# Side-chain changes in a minibinder against a Ruminococcus transcriptional regulator

The starting design was a helical minibinder of 67 residues, modelled against a helix-turn-helix transcriptional regulator from Ruminococcus. All structures and binding outcomes described here were computed, not measured.

Target sequence: MPAKKITANDVISKRLRSIRAGNDITQAKIAKRLSMTQTAVSRWERQFGTMNAEQIVTYCKIIGANPEEIFAEYCRERSVRR

Starting design: RKKYYELKKSGDYSDEEEEYFIMFDRLYYFKRNSENKEFIRDAFDEIYDMLKEDGLDDFLEILEEIL

The predicted pose of the binder on its target:
Amino acid sequence: MPAKKITANDVISKRLRSIRAGNDITQAKIAKRLSMTQTAVSRWERQFGTMNAEQIVTYCKIIGANPEEIFAEYCRERSVRR
Amino acid sequence: RKKYYELKKSGDYSDEEEEYFIMFDRLYYFKRNSENKEFIRDAFDEIYDMLKEDGLDDFLEILEEIL
Repeated sequence: MPAKKITANDVISKRLRSIRAGNDITQAKIAKRLSMTQTAVSRWERQFGTMNAEQIVTYCKIIGANPEEIFAEYCRERSVRR
Repeated sequence: RKKYYELKKSGDYSDEEEEYFIMFDRLYYFKRNSENKEFIRDAFDEIYDMLKEDGLDDFLEILEEIL
């Protein structure tokens, strides 16, 4: 039986990547639009828990996600996985 | 307000406490800048429940000041 190591960041990272890819948006496109490196964009996707609210809003609007909904989901996943 | 700044300024807090500070900053921003109150209330309630379960009364006081 595999050990459970899924965090709220892991759940949200997967959801954000799925939304971004589903809308045919690359990390390179986001990086170019925000004047960031692709590495920095990848870090945001993997480490949602470290993004501030402005970063969350900016990123979510580009990929077509609701930033408030994603934040609420993060909080819920963090609460459940305690 | 006074407790929030004292805790943040001290730098003597755990990784979990730091995560709560980050969530408080996010909640504060969304509360001031968002028209979508339903999701913000949902986020508030989840954070509240986590703090109450952990018995972090000082953090609960801070959270209630945001709302």

The binder sat with its second and third helices against the target. Its Leu27, Phe30 and Ala43 surrounded target Phe71, while its Glu19, Glu53 and Asp54 formed salt bridges with target Arg78 or Arg82.

## Glu16Asp and Arg26Leu

In binder helix 2, Glu16 only grazed target Arg78 and Arg82. Binder Arg26 lay against target Ala53, Ile56 and Phe71 and hydrogen-bonded to the backbone of Phe48, Gly49 and Met51. With both changes, the interface was predicted to be more stable, and this variant became the current lead.

Asp16 gained a salt bridge and a backbone hydrogen bond with target Arg78, while Leu26 kept the contacts with target Ala53, Ile56 and Phe71. Either the charge pairing or the better hydrophobic match could have helped.

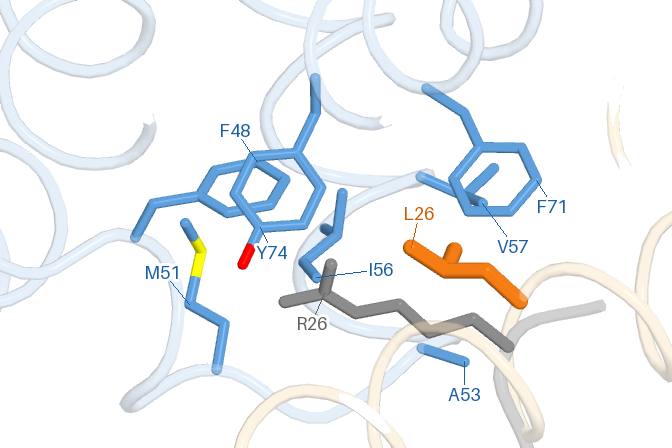
Arg26Leu near target Ala53, Ile56 and Phe71, with the old side chain gray, the new one orange and target residues blue. Throughout, dashed lines are the polar contacts of just the one model drawn; the description keeps to bonds found in a majority of the models.

## Phe30Asn

Binder Phe30, in helix 2, touched target Val57, Pro67, Glu68 and Phe71. After the change, predicted affinity was far lower, and the current lead was kept. The variant could not be placed reliably on the target, probably because a small polar amide could not replace the ring on this largely nonpolar surface.

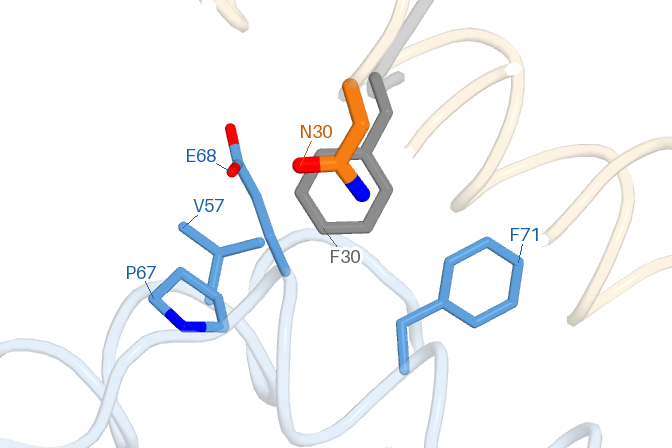
Phe30Asn with target Val57, Pro67, Glu68 and Phe71.

## Ser34Tyr

Ser34, in a binder loop, hydrogen-bonded to target Glu68. The computed call for tyrosine was a gain in binding, and the change was carried forward. The ring rested against target Glu68, perhaps burying more surface. Farther away, binder Glu19 exchanged its hydrogen bond to target Tyr74 for bonds to the backbone of Ala8 and Asn9.

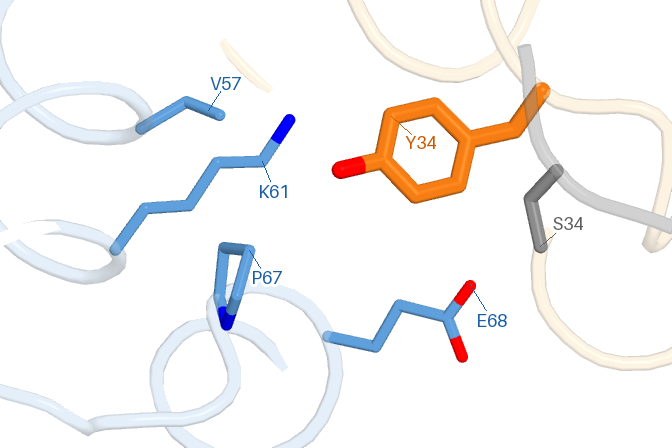
Ser34Tyr with target Val57, Lys61, Pro67 and Glu68.

## Tyr20Arg and Glu46Arg

Binder Tyr20 (helix 2) hydrogen-bonded to target Arg78, and binder Glu46 (helix 3) touched target Cys75 and Arg76. Both became arginine. What followed was a severe predicted impairment, and the variant was discarded. No dependable binding arrangement emerged. Repulsion from the arginine-rich target helix was a likely cause, although neither change was tested alone.

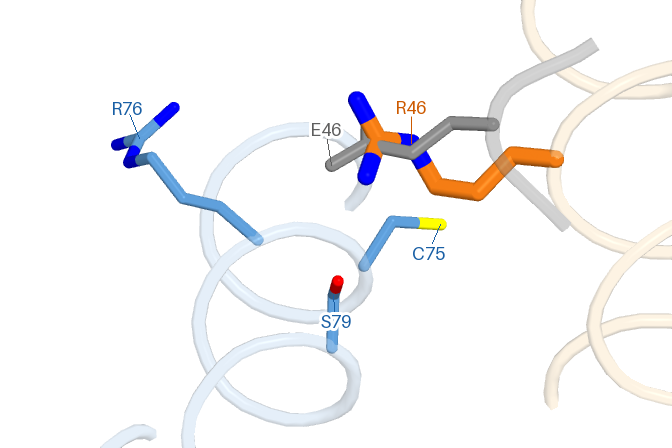
Glu46Arg with target Cys75, Arg76 and Ser79.

## Ile22Thr

Binder Ile22, in helix 2, contacted target Gly49 and Tyr74. As modelled, threonine was a gain for binding, and it joined the current lead. Thr22 retained only the contact with target Tyr74, so the contacts did not explain the improvement.

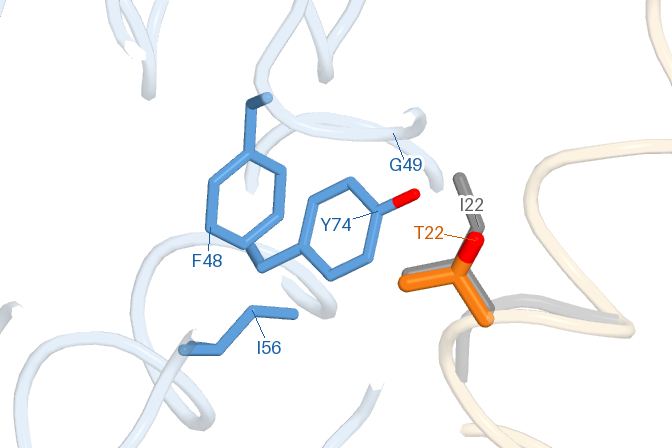
Ile22Thr with target Phe48, Gly49, Ile56 and Tyr74.

## Thr22Arg and Leu26Thr

Binder Thr22 touched target Tyr74, and binder Leu26 touched target Ala53, Ile56 and Phe71. Incorporating both changes was predicted to reduce affinity sharply, and neither was kept. Arg22 hydrogen-bonded to the backbone of target Gly49 and touched Thr50 instead of Tyr74, while binder Thr26 lost target Ile56. Poorer packing at either site may have contributed.

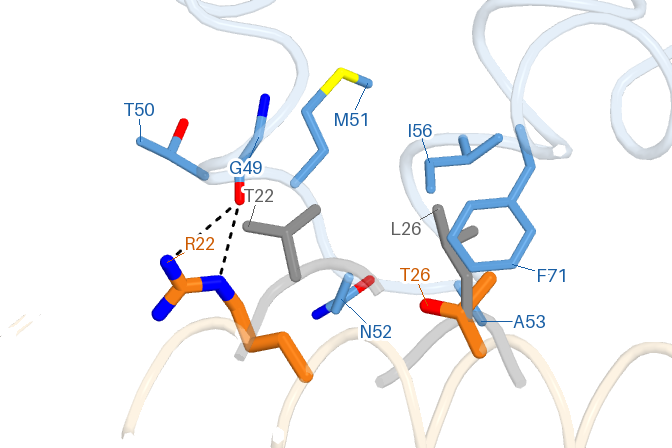
Thr22Arg and Leu26Thr with target Gly49, Thr50, Ala53, Ile56 and Phe71.

## Thr22Arg and Ala43Thr

Binder Thr22 lay against target Tyr74, and binder Ala43, in helix 3, against target Phe71. With both replaced, the modelled interface was far less stable, so the current lead stood. Thr43 still touched target Phe71. Binder Arg22 left target Tyr74 and hydrogen-bonded to Asn9 and the backbone of Phe48 and Met51. Those bonds may not have repaid the cost of stripping water from a charged group.

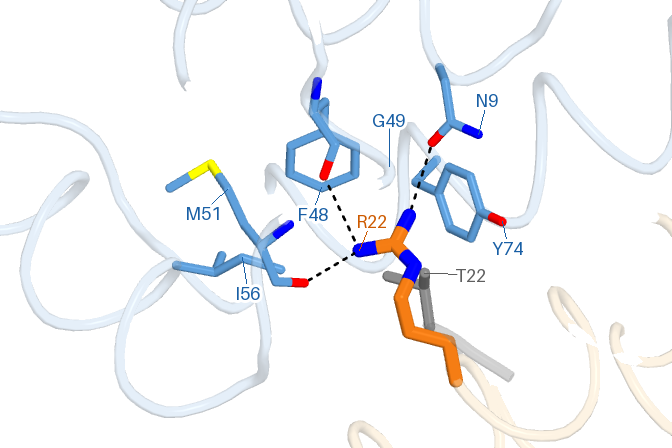
Thr22Arg with target Asn9, Phe48, Met51 and Tyr74.

## Leu26Thr

Binder Leu26, which contacted target Ala53, Ile56 and Phe71, was changed on its own. Predicted affinity was lower, and leucine stayed. The shorter, more polar threonine no longer reached target Ile56, suggesting that this patch needed a longer hydrophobic side chain. Binder Asp16 also lost its bonds to target Arg78.

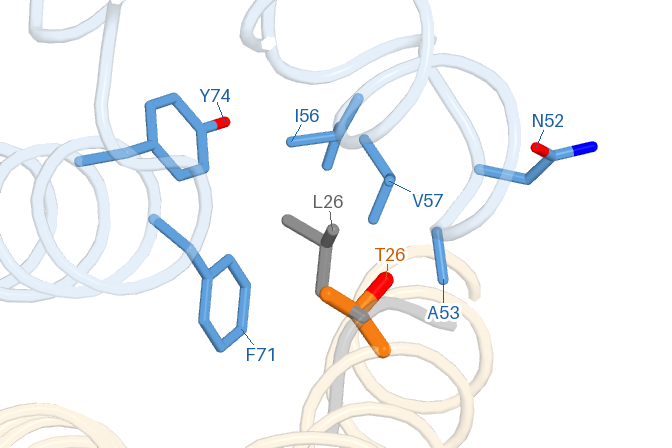
Leu26Thr with target Ala53, Ile56 and Phe71.

## Phe30Leu and Phe39Arg

Binder Phe30 covered target Val57, Pro67 and Phe71, while binder Phe39, in helix 3, met target Glu68 and Phe71. The computed call for the pair was a large loss, and it was dropped. Leu30 no longer reached target Val57. Binder Arg39 formed a salt bridge with target Glu69 but left Phe71. The missing aromatic packing probably outweighed the new charge pair.

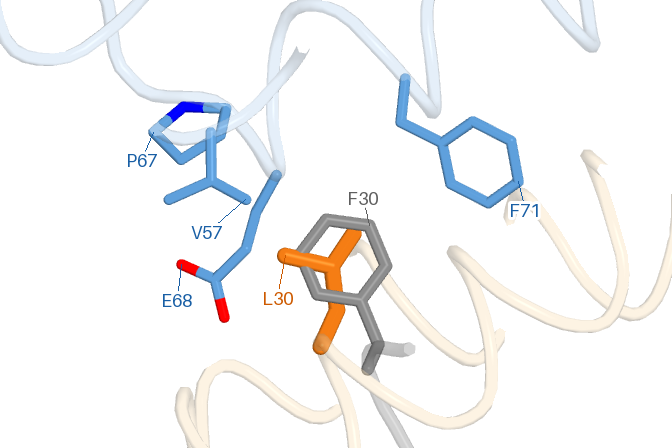
Phe30Leu with target Val57, Pro67, Glu68 and Phe71.

## Thr22Arg and Phe39Met

The binder was changed at Thr22, which touched target Tyr74, and at Phe39, which touched target Glu68 and Phe71. Predicted binding was greatly impaired, and the current lead was retained. Arg22 again traded target Tyr74 for hydrogen bonds, while binder Met39 touched target Glu68 and Glu69 but not Phe71. Either shift could have been costly.

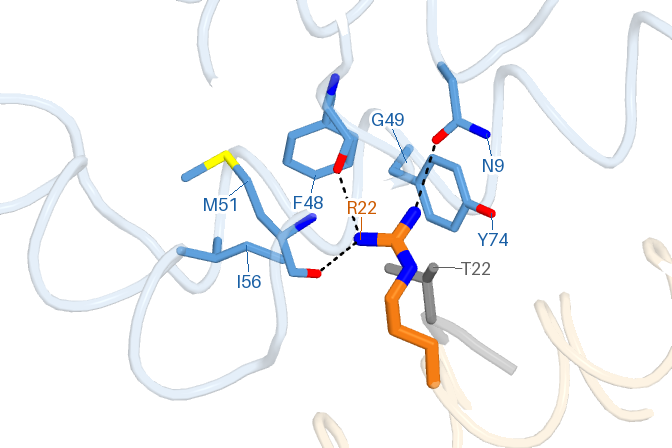
Thr22Arg with target Asn9, Phe48, Gly49, Met51 and Tyr74.

## Ala43Thr

Binder Ala43, beside target Phe71, was replaced alone. In the predictions this made essentially no difference to binding, and it was not adopted. Threonine kept the same contact, so the site apparently had room for it. This pointed to Arg22 as the main liability in their earlier pairing.

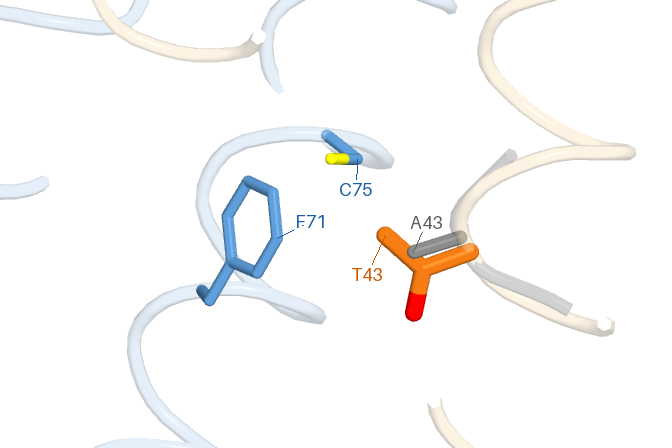
Ala43Thr with target Phe71 and Cys75.

## Phe39Met

Binder Phe39 rested against target Glu68 and Phe71. Incorporating methionine alone was predicted to reduce affinity greatly, and phenylalanine was kept. Met39 touched the same residues, but a flexible chain may have fitted them less well than a flat ring. Binder Glu19 also lost its hydrogen bonds to target Ala8 and Asn9.

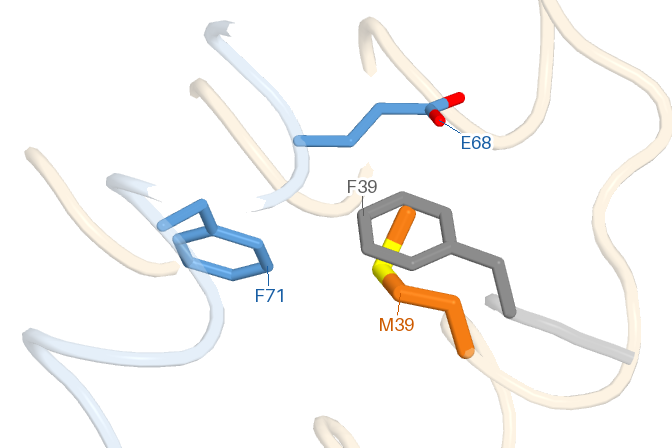
Phe39Met with target Glu68 and Phe71.

## Ser10Lys

Binder Ser10, in helix 1, made no lasting contact with the target. With lysine, the interface was predicted to be far less stable, and the change was rejected. Lys10 made no lasting contact either, which left the result unexplained.

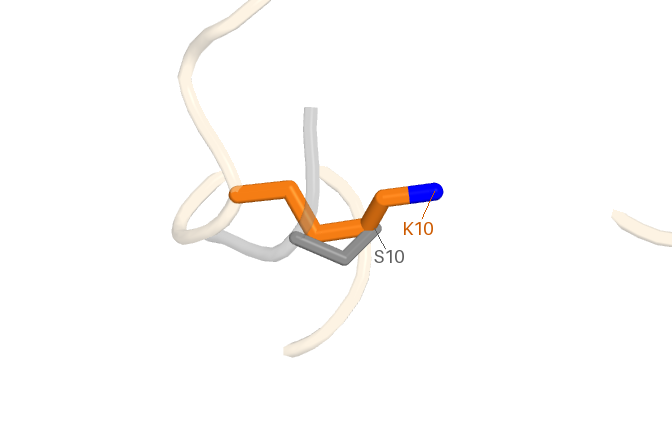
Ser10Lys, with no target residue near enough to be drawn.

## Met50His

Binder Met50, in helix 3, lay along target Arg78, Ser79 and Arg82. After the change, computed affinity was much lower, so methionine remained. His50 lost target Arg78, and binder Met23 lost target Phe71. A rigid polar ring was probably less able to follow the aliphatic stems of the target's arginines.

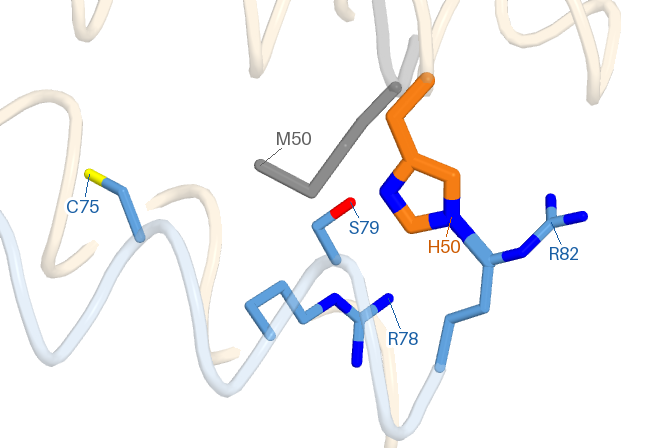
Met50His with target Cys75, Arg78, Ser79 and Arg82.

## Leu26Arg

Binder Leu26, against target Ala53, Ile56 and Phe71, was returned to the starting arginine. The computed call was a large loss, and the current lead held. Arg26 kept those contacts and recovered its hydrogen bonds to the target backbone, but binder Asp16 lost its salt bridge to target Arg78. Burying a charge in a nonpolar patch was probably unfavorable, which suggested that Leu26 had contributed to the first variant's gain.

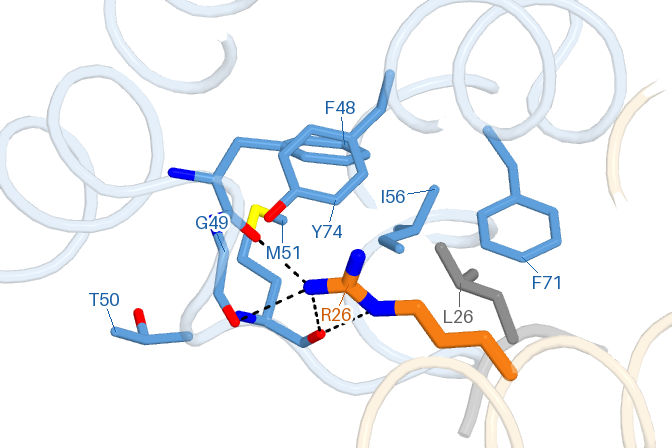
Leu26Arg with target Phe48, Gly49, Met51, Ile56 and Phe71.

## Leu60Ile and Ile62Val

The binder was changed in helix 4, where neither Leu60 nor Ile62 consistently touched the target. No appreciable effect on binding was predicted, and the pair was not carried forward. The new side chains also stayed off the interface, where such conservative swaps would be expected to matter little.

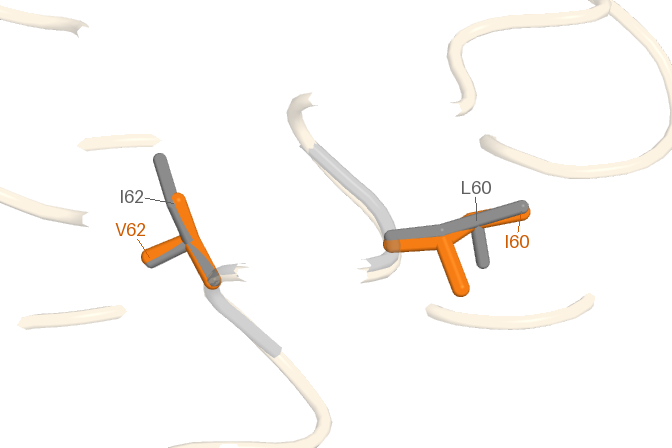
Leu60Ile and Ile62Val, with no target residue near enough to be drawn.

## Leu26Thr and Phe39Met

Binder Leu26 contacted target Ala53, Ile56 and Phe71, and binder Phe39 contacted target Glu68 and Phe71. As modelled, replacing both was a heavy loss for binding, and the variant was set aside. Thr26 lost target Ile56, and binder Met39 shifted to target Glu69 and Ala72. Both probably contributed, since each had been unfavorable alone.

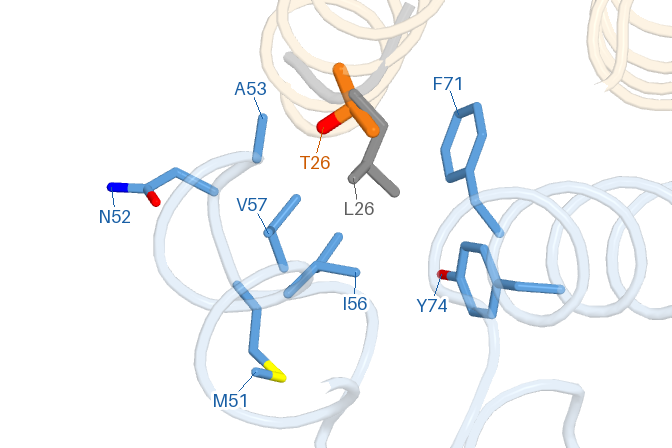
Leu26Thr with target Met51, Ala53, Ile56 and Phe71.

## Leu26Thr and Glu46Val

Binder Leu26 touched target Ala53, Ile56 and Phe71, while binder Glu46 touched target Cys75. Incorporating both changes was predicted to reduce affinity, and neither was adopted. Thr26 again lost target Ile56, and binder Val46 contacted target Cys75 and Arg76. The outcome resembled that of Leu26Thr alone, suggesting little effect from valine.

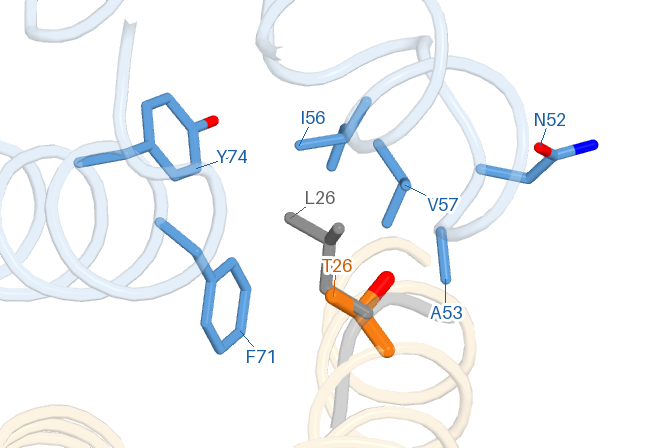
Leu26Thr with target Ala53, Ile56, Val57 and Phe71.

## The final design: Glu16Asp, Ile22Thr, Arg26Leu and Ser34Tyr

The best design overall carried these four changes. It was predicted to bind far better than the starting design, and its interface was modelled with confidence.

Final sequence: RKKYYELKKSGDYSDDEEEYFTMFDLLYYFKRNYENKEFIRDAFDEIYDMLKEDGLDDFLEILEEIL

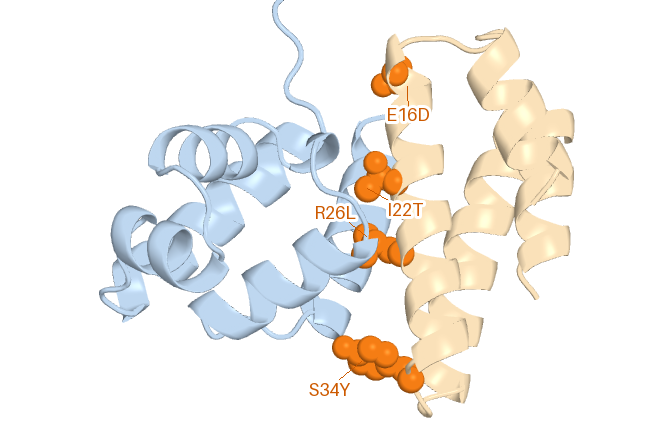
The final complex, with the target pale blue, the binder pale orange and side chains that differ from the start as orange spheres.

## What the predictions favored

The predictions favored a hydrophobic cluster around target Phe71, built from binder Met23, Leu26, Leu27, Phe30, Phe39 and Ala43. Among the residues tried, leucine suited position 26, where it reached target Ile56 without burying a charge, and phenylalanine suited positions 30 and 39. Position 43 accepted alanine or threonine. At the edges, binder Thr22 was preferred against target Tyr74, and binder Tyr34 against target Glu68.

The target's basic end was met by acidic side chains. Binder Asp16 and Glu19 paired with target Arg78, and binder Glu53 and Asp54 with target Arg82, while binder Met50 lay along both arginines. Many weaker variants lost the hydrogen bond from binder Glu19 to the backbone of target Ala8, although its importance was never tested directly.

The predictions disfavored threonine or arginine at binder position 26, removal of either phenylalanine ring, histidine at position 50 and, for unclear reasons, lysine at position 10. Every variant that added arginine to the interface was predicted to bind far worse, even when it gained hydrogen bonds or a salt bridge. Preserving close nonpolar packing appeared to matter more than adding polar contacts.